Nanobody variants against a ParE toxin

The target is ParE, the toxin of the parDE type II toxin-antitoxin system from Flavobacteriales, or possibly one domain of it. The site is mostly helical, with a little strand, and mixes hydrophobic side chains with charged ones, largely acidic.

Target sequence: MAFRVRLSIDAHRELKKAKCFYEAMDKKMEFLIDFDEHIEFLEQNPHLFQIHYRNVRIVHFKIFPYSLHYNIIDGTVTVLNIIRQSQSF

Starting nanobody (VHH): QVQLVESGGGLVQAGGSLRLSCAASGSDINNYSFGWYRQAPGKQRELVAAILRLDITIQGDFVKGRFTISRGNAKNTVYLQMNSLSVEDTAVYYCAAKRRGSPSKEFGYWGQGTQVTVSS

Structure prediction before any mutation:
Amino acid sequence: MAFRVRLSIDAHRELKKAKCFYEAMDKKMEFLIDFDEHIEFLEQNPHLFQIHYRNVRIVHFKIFPYSLHYNIIDGTVTVLNIIRQSQSF
Amino acid sequence: QVQLVESGGGLVQAGGSLRLSCAASGSDINNYSFGWYRQAPGKQRELVAAILRLDITIQGDFVKGRFTISRGNAKNTVYLQMNSLSVEDTAVYYCAAKRRGSPSKEFGYWGQGTQVTVSS
């Protein structure tokens, strides 16, 4: 059974920023497809990743340097934020 | 196994508007992402607009904000509102769907198409 997924106000704002950034790089479509695939993952398997802090879980994108920070409450997944990594070490 | 039927095409003068409809049957449209593609004679099929999960939308660069894709869940129908049409928009327009969770990046279900003809 799939979970309901929603974005917080903060996550909506960060998504808009990412869309603008990747539009300038001609990668907006690829980014949004990667995002959509990870939303689908949250609908199907949101418990797979361990809890980090105060019931917050993190899933990293496979292609783009972003992560979704989310919680799970009563069958609903809330994406609390979308975080861009400025570089990988 | 969704079936898609487009409607709303026709002849329109440059500067005019049309709304295309894509009626879905055999499944709930919420199980799919949808796209509108177009193909003019002798040209490759190109993405016009798509609506993904959470109603995230994408559009081809040539659209320049003139077209809007939307979902009408009550009628199990996806729409394309086309404004400020020009002769270059003349093409057959196809509705396409991709099942939620499919690993393929390509749309697997296609309608028969509807002709849009823009006259000067």
């Amino acid at each position: 059974m799939a979970f309901r997924v929603r974005l917080s106000i903060d996550a909506h704002r960060e998504l808009k920023k990412a869309k603008c950034f990747y539009e300038a790089m001609d990668k907006k479509m690829e980014f949004l497809i990667d995002f959509d695939e990870h939303i689908e993952f949250l609908e199907q398997n949101p418990h797979l990743f361990q809890i980090h802090y105060r019931n917050v879980r993190i899933v990293h994108f496979k292609i783009f340097p972003y992560s979704l920070h989310y919680n799970i409450i009563d069958g609903t997944v809330t994406v609390l934020n979308i975080i861009r990594q400025s570089q990988s070490f | 196994q969704v079936q898609l039927v487009e409607s709303g095409g026709g002849l329109v003068q440059a500067g005019g508007s049309l709304r295309l409809s894509c009626a879905a049957s055999g499944s709930d449209i919420n199980n799919y992402s949808f796209g509108w593609y177009r193909q003019a004679p002798g040209k490759q099929r190109e993405l016009v607009a798509a609506i993904l999960r959470l109603d995230i939308t994408i559009q081809g660069d040539f659209v320049k904000g003139r077209f809007t894709i939307s979902r009408g869940n009550a009628k199990n129908t996806v729409y394309l509102q086309m404004n400020s049409l020009s002769v270059e928009d003349t093409a057959v327009y196809y509705c396409a769907a991709k099942r939620r969770g499919s690993p393929s990046k390509e749309f697997g279900y296609w309608g028969q198409g509807t002709q849009v003809t823009v006259s000067s």

Numbering runs sequentially along each chain, not by an antibody scheme. In the starting model, the binder's CDR2 lies against target L7, L15 and the helical stretch from M29 to E43. All structures and binding effects here are computed, not measured.

1. L52N+I58V alters two CDR2 residues: L52, which rests against target L32 and D36, and I58, which touches target M29 and L32. Computed binding goes down sharply, and the model no longer places the nanobody reliably. Loss of hydrophobic surface around target L32 is a plausible cause, though the effects of the two substitutions cannot be separated.

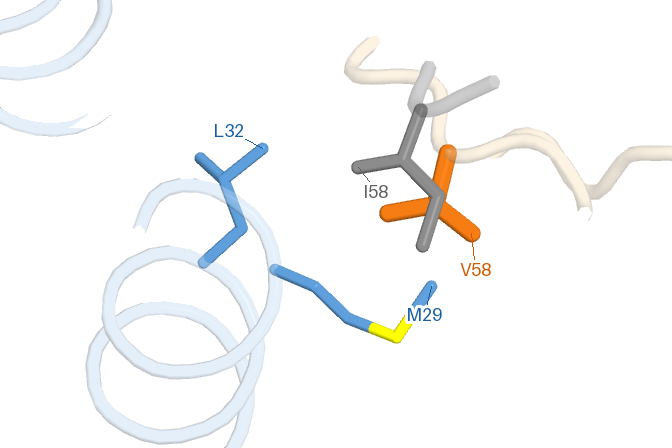
The I58V substitution, with the old side chain in gray, the new one in orange, and target M29 and L32 in blue. In every panel, a dashed line is a polar contact in that particular model; the description keeps to bonds found in a majority of the models.

2. L52F puts an aromatic ring in place of the leucine beside target L32 and D36. Predicted affinity is essentially unchanged, so the starting sequence remains the best design so far. F52 keeps those contacts and reaches target M29, while binder I58 picks up target K28. There seems to be room for the ring, without a clear benefit in this setting.

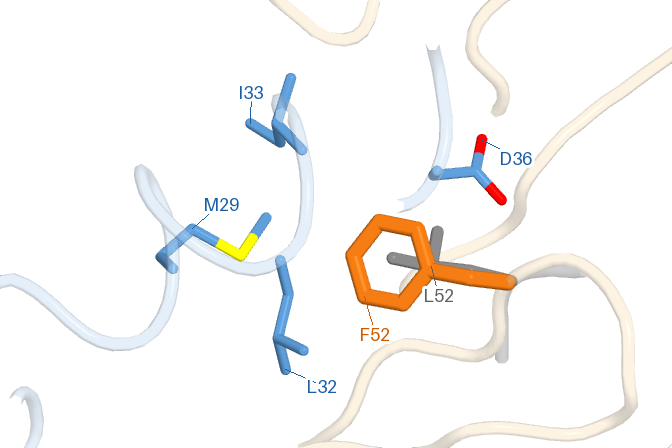
L52F with target M29, L32, I33 and D36.

3. L54I swaps in an isomer of the CDR2 leucine that sits among target L7, F35 and I39. The substitution is predicted to diminish binding greatly, and no dependable complex emerges. Since hydrophobicity is nearly the same, shape probably matters: isoleucine branches closer to the backbone and may fit either the patch or the loop poorly.

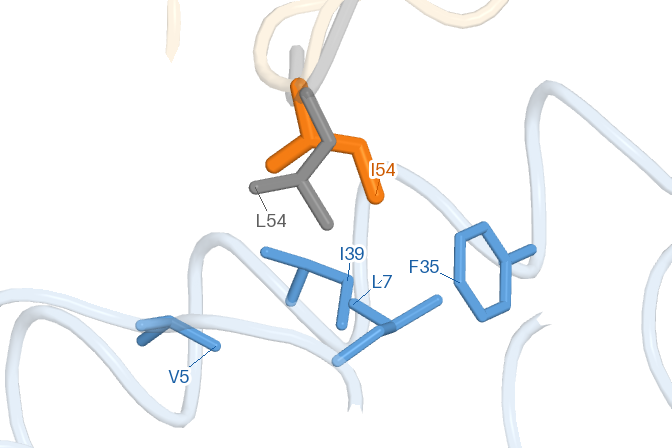
L54I beside target V5, L7, F35 and I39.

4. I58E introduces a carboxylate where the binder's isoleucine meets target M29 and L32. Predicted affinity decreases, and the binding geometry becomes uncertain. A charged group is costly to strip of water, and these nonpolar neighbors would presumably offer little in return.

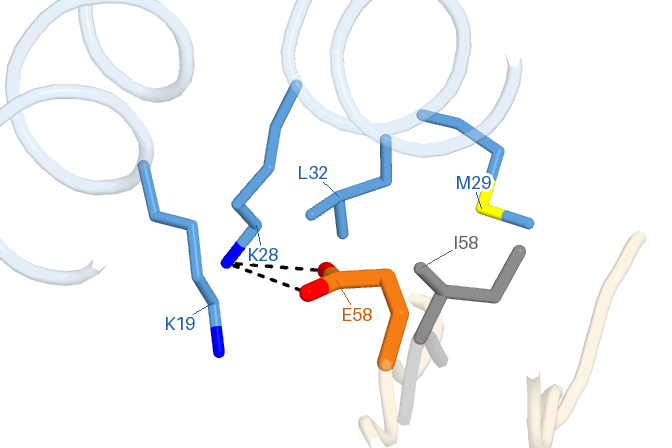
I58E with target K19, K28, M29 and L32.

5. L54W+G101R enlarges both the leucine contacting target L7, F35 and I39 and a CDR3 glycine that grazes target E40. Computed binding drops steeply, leaving no trustworthy arrangement to inspect. Tryptophan may be too bulky for the patch, or arginine may disturb CDR3, and either could account for the loss.

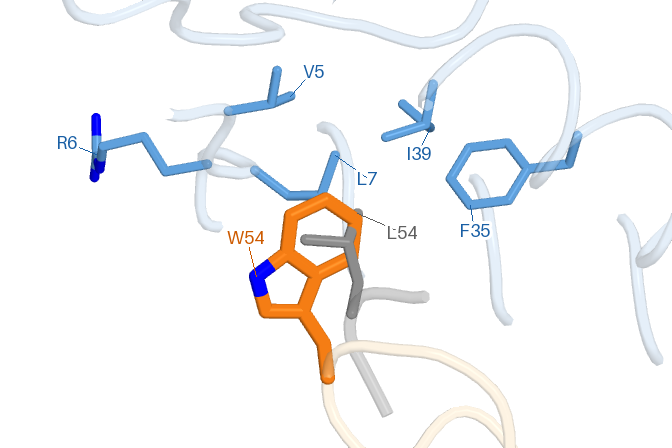
L54W near target V5, R6, L7, F35 and I39.

6. L54H changes that leucine alone, offering an imidazole to target L7, F35 and I39. Predicted affinity falls far below that of the starting design, and the nanobody has no well-defined placement. Histidine is flatter and more polar, so together with L54I this suggests that the patch favors both leucine's shape and its hydrophobicity.

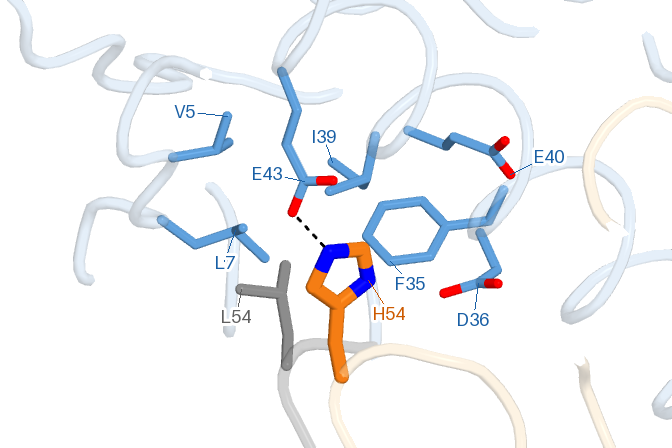
L54H with surrounding target residues, including L7, F35 and I39.

7. N31R+R100S replaces a CDR1 asparagine that has no lasting target contact and a CDR3 arginine that only brushes target E40. Computed binding goes up, and this becomes the best design so far. S100 forms a hydrogen bond to target E43, binder I58 gains target I33, and R31 has no stable partner. A small serine may let CDR3 settle closer, while R31 may add general attraction to the acidic surface, but neither is tested alone.

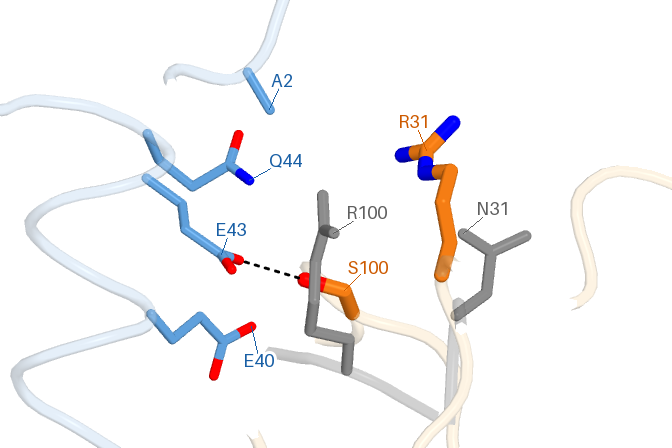
N31R+R100S with target A2, E40, E43 and Q44.

8. R53L removes a CDR2 arginine that lies along target D36, I39 and E40, forms salt bridges with D36, E40 and E43, and bonds to D36 through its backbone. The result is a large decrease in predicted affinity, with no reliable docking. Leucine retains some nonpolar bulk but cannot pair with carboxylates, which likely explains the loss.

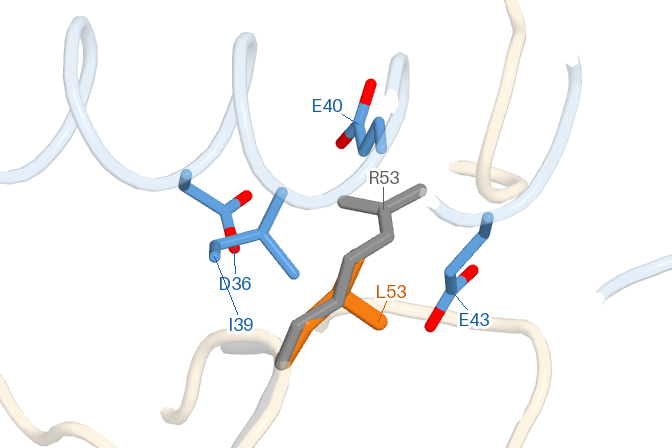
R53L facing target D36, I39, E40 and E43.

9. S102G trims away a CDR3 side chain that makes only glancing contact with target E40. Computed binding holds about level, and the substitution is not carried forward. The glycine has no persistent contact with the target, so the serine hydroxyl appears to contribute little.

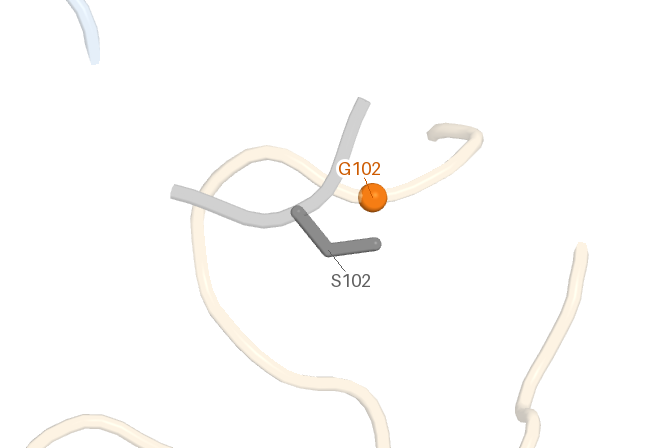
S102G, with no target residue near enough to be drawn.

10. G101N adds a side chain to the CDR3 glycine whose backbone now makes a hydrogen bond to target E40. This is predicted to diminish binding. N101 keeps the same bond, so the contacts do not explain the decline. Possibly the loop prefers a conformation that glycine adopts more easily.

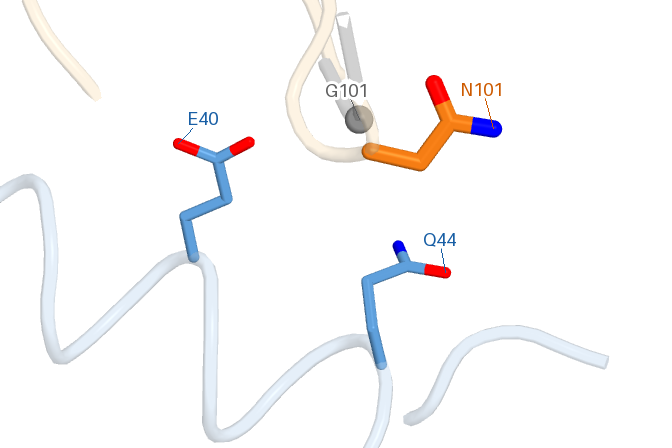
G101N next to target E40 and Q44.

11. L52K+Q59I makes two CDR2 changes, at the leucine lying against target D36 and at a glutamine that skims target M29. Predicted affinity decreases markedly, and the model cannot settle on a complex. Although lysine might seem a natural partner for target D36, it could bring charge too near the hydrophobic L32. Q59I may also be responsible.

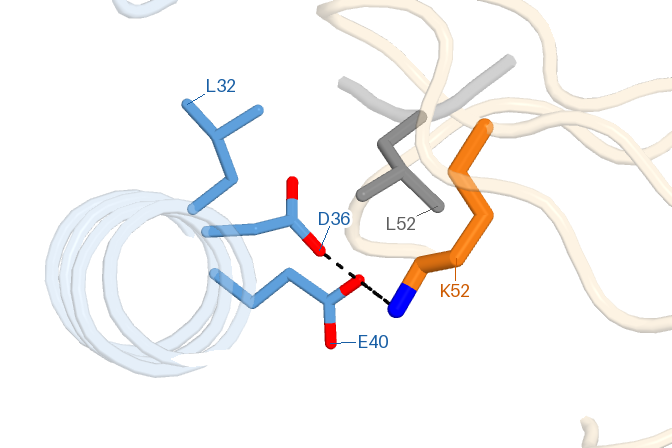
L52K with target L32, D36 and E40.

12. R53K keeps the positive charge of the arginine that bridges to target D36, E40 and E43 and leans on I39. Computed binding goes down a long way. Lysine retains the backbone bond and packing with D36 and the bridge to E43, but loses the rest. Elsewhere, binder S33, L52 and I56 gain contacts, while L54 loses target F35, I58 loses target I33, and G101 loses its bond to target E40. Charge alone seems insufficient, probably because arginine's broad guanidinium can span carboxylates that lysine's amine cannot.

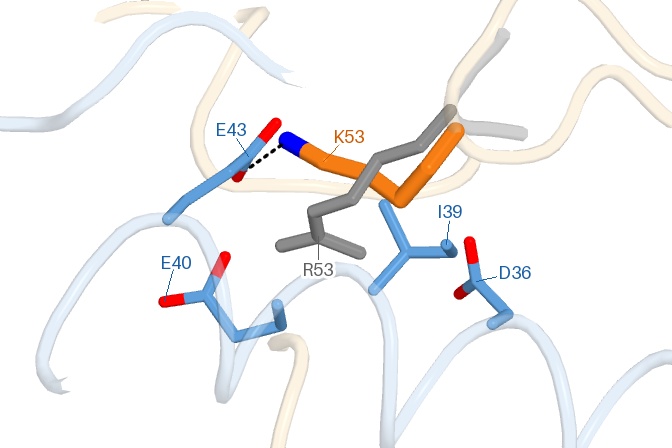
R53K alongside target D36, I39, E40 and E43.

13. R53V puts a short, branched side chain in place of the same arginine, amid target D36, I39, E40 and E43. The variant is predicted to diminish binding severely and yields no credible bound structure. As with leucine, the likely problem is a lack of both reach and charge.

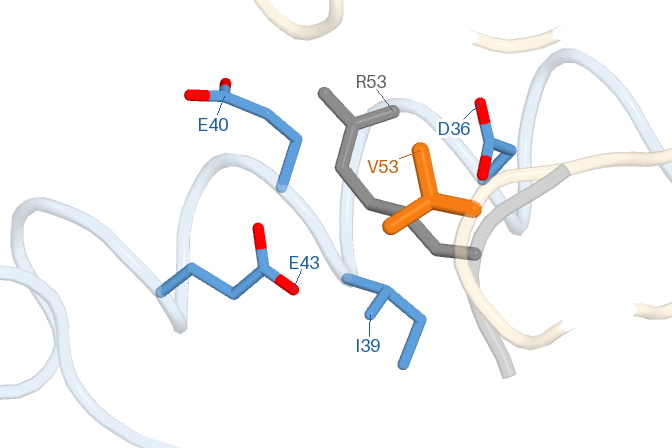
R53V opposite target D36, I39, E40 and E43.

14. K98R exchanges one basic residue for another in CDR3, where the lysine scarcely reaches target E40. Predicted affinity increases, and K98R joins N31R+R100S in the best design so far. The nanobody shifts, and R98 forms a salt bridge with target E37. Binder R31 now pairs with target E40, S33 bonds to target D36, and framework L47 meets target M29. These gains apparently outweigh the lost links from binder R53 and G101 to target E40, and from I58 to target I33.

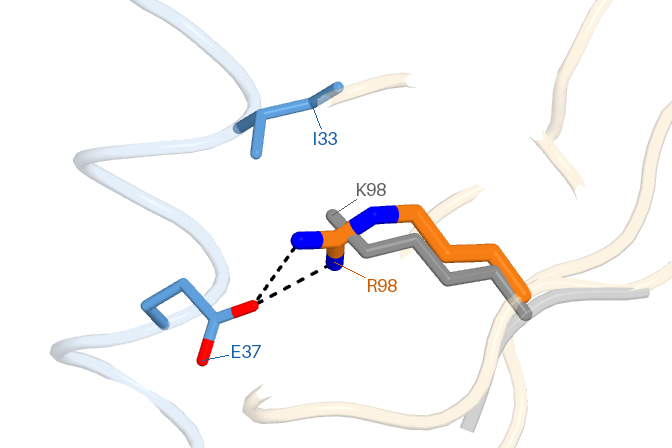
K98R with target I33 and E37, the old binder superimposed on the new pose.

15. R53A cuts back to a methyl group the arginine that now bridges to target D36 and E43 while still touching I39 and E40. Computed binding falls heavily, and the nanobody's position is no longer clear. The salt bridges from binder R31 and R98 seemingly cannot stand in for this side chain.

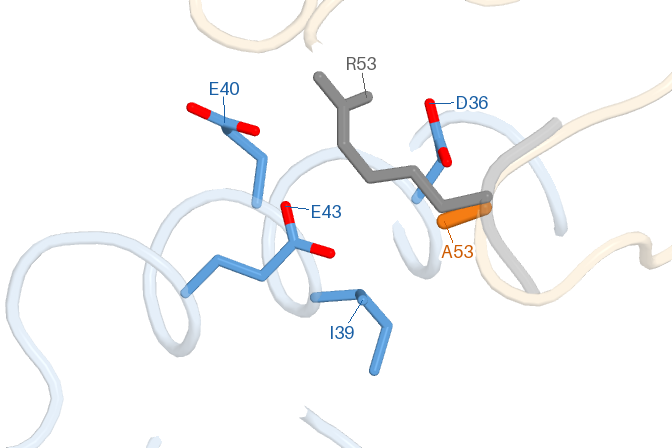
R53A near target D36, I39, E40 and E43.

16. S100H places a ring where the small CDR3 serine sits against target E40. Predicted affinity goes down. H100 makes only marginal contact with target E40 and E43, and the nanobody moves. Binder R53 and R98 gain bridges to target E40 and I58 regains target I33, but the contacts that R31, S33 and L47 acquired with K98R disappear. The larger side chain may keep the loop from sitting close to the helix.

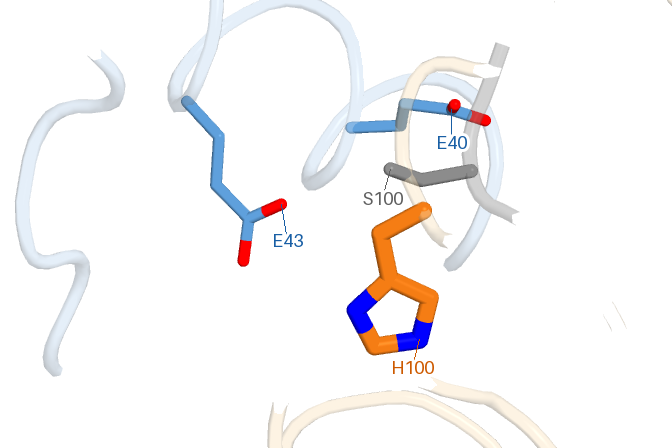
S100H with target E40 and E43, the old binder overlaid on the new pose.

17. T57E adds negative charge at a CDR2 position in light contact with target L32. There is no appreciable change in computed binding, and threonine stays. Glutamate touches L32 just as lightly, which suggests that this side chain points mostly toward solvent.

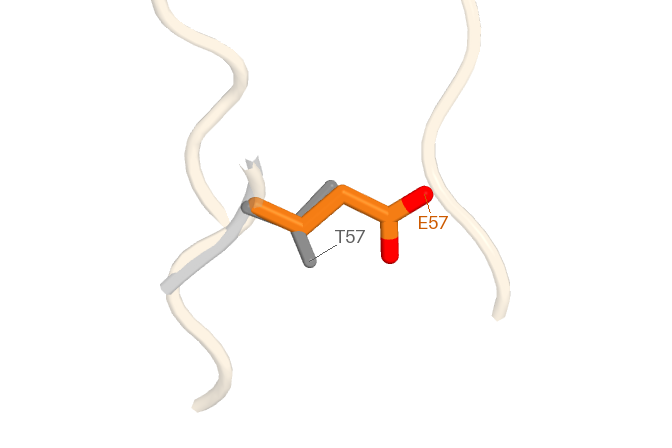
T57E, which has no target residue within drawing distance.

18. L52F is now made on the N31R+K98R+R100S background, where the leucine contacts target L32 and D36. This time it is predicted to boost binding, and it is kept. The ring covers target M29, L32, I33 and D36. Binder R53 recovers its bridge to target E40, T57 makes a backbone hydrogen bond with target K19, and I58 reaches target K28, although I56 loses target F35. The contrast with variant 2 suggests that the intervening substitutions position the ring to use more of the helix surface.

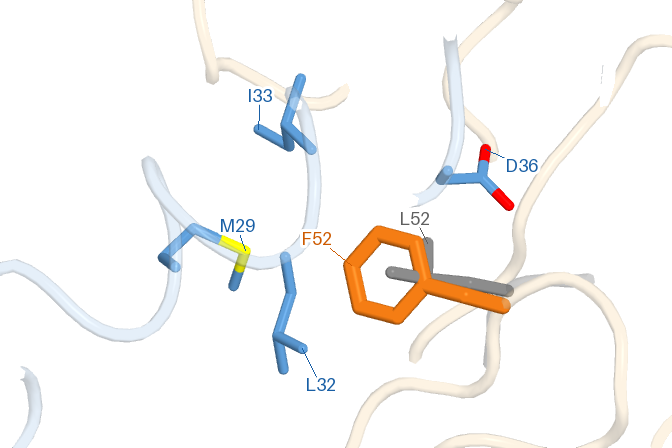
L52F against target M29, L32, I33 and D36.

The best design overall is variant 18, which carries N31R+L52F+K98R+R100S. Its predicted affinity is far higher than that of the start, and its interface is modelled with confidence.

Final sequence: QVQLVESGGGLVQAGGSLRLSCAASGSDINRYSFGWYRQAPGKQRELVAAIFRLDITIQGDFVKGRFTISRGNAKNTVYLQMNSLSVEDTAVYYCAARRSGSPSKEFGYWGQGTQVTVSS

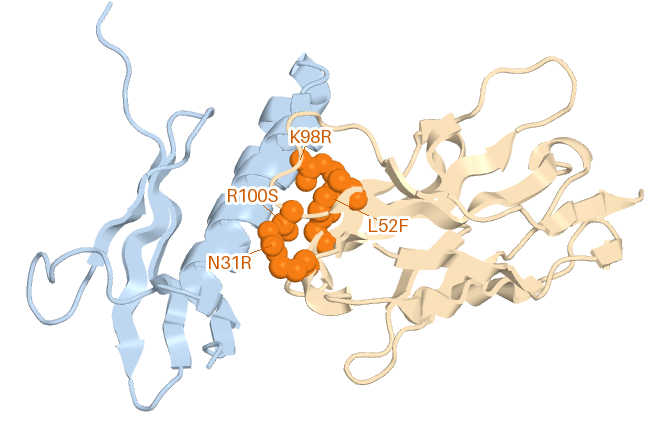
The whole final complex, with the target in pale blue, the binder in pale orange, and side chains that differ from the start as orange spheres.

The predictions favor a binder whose CDR2 serves both the hydrophobic and the acidic parts of this site. That means arginine at 53 to span target D36, E40 and E43, and leucine at 54 against target L7 and I39. Nonpolar side chains at 52, 56 and 58 cover the surface around target L32, with phenylalanine preferred at 52 once the other substitutions are present.

Around that core, the favored design meets further target acids: R98 pairs with E37, R31 with E40, and K105 with E30. Small residues appear to suit binder positions 100 and 101, while 57 and 102 tolerate the substitutions tried. The predictions argue against polar or charged groups on the hydrophobic patch, against extra bulk at 100 and 101, and against even conservative replacements of binder R53 and L54.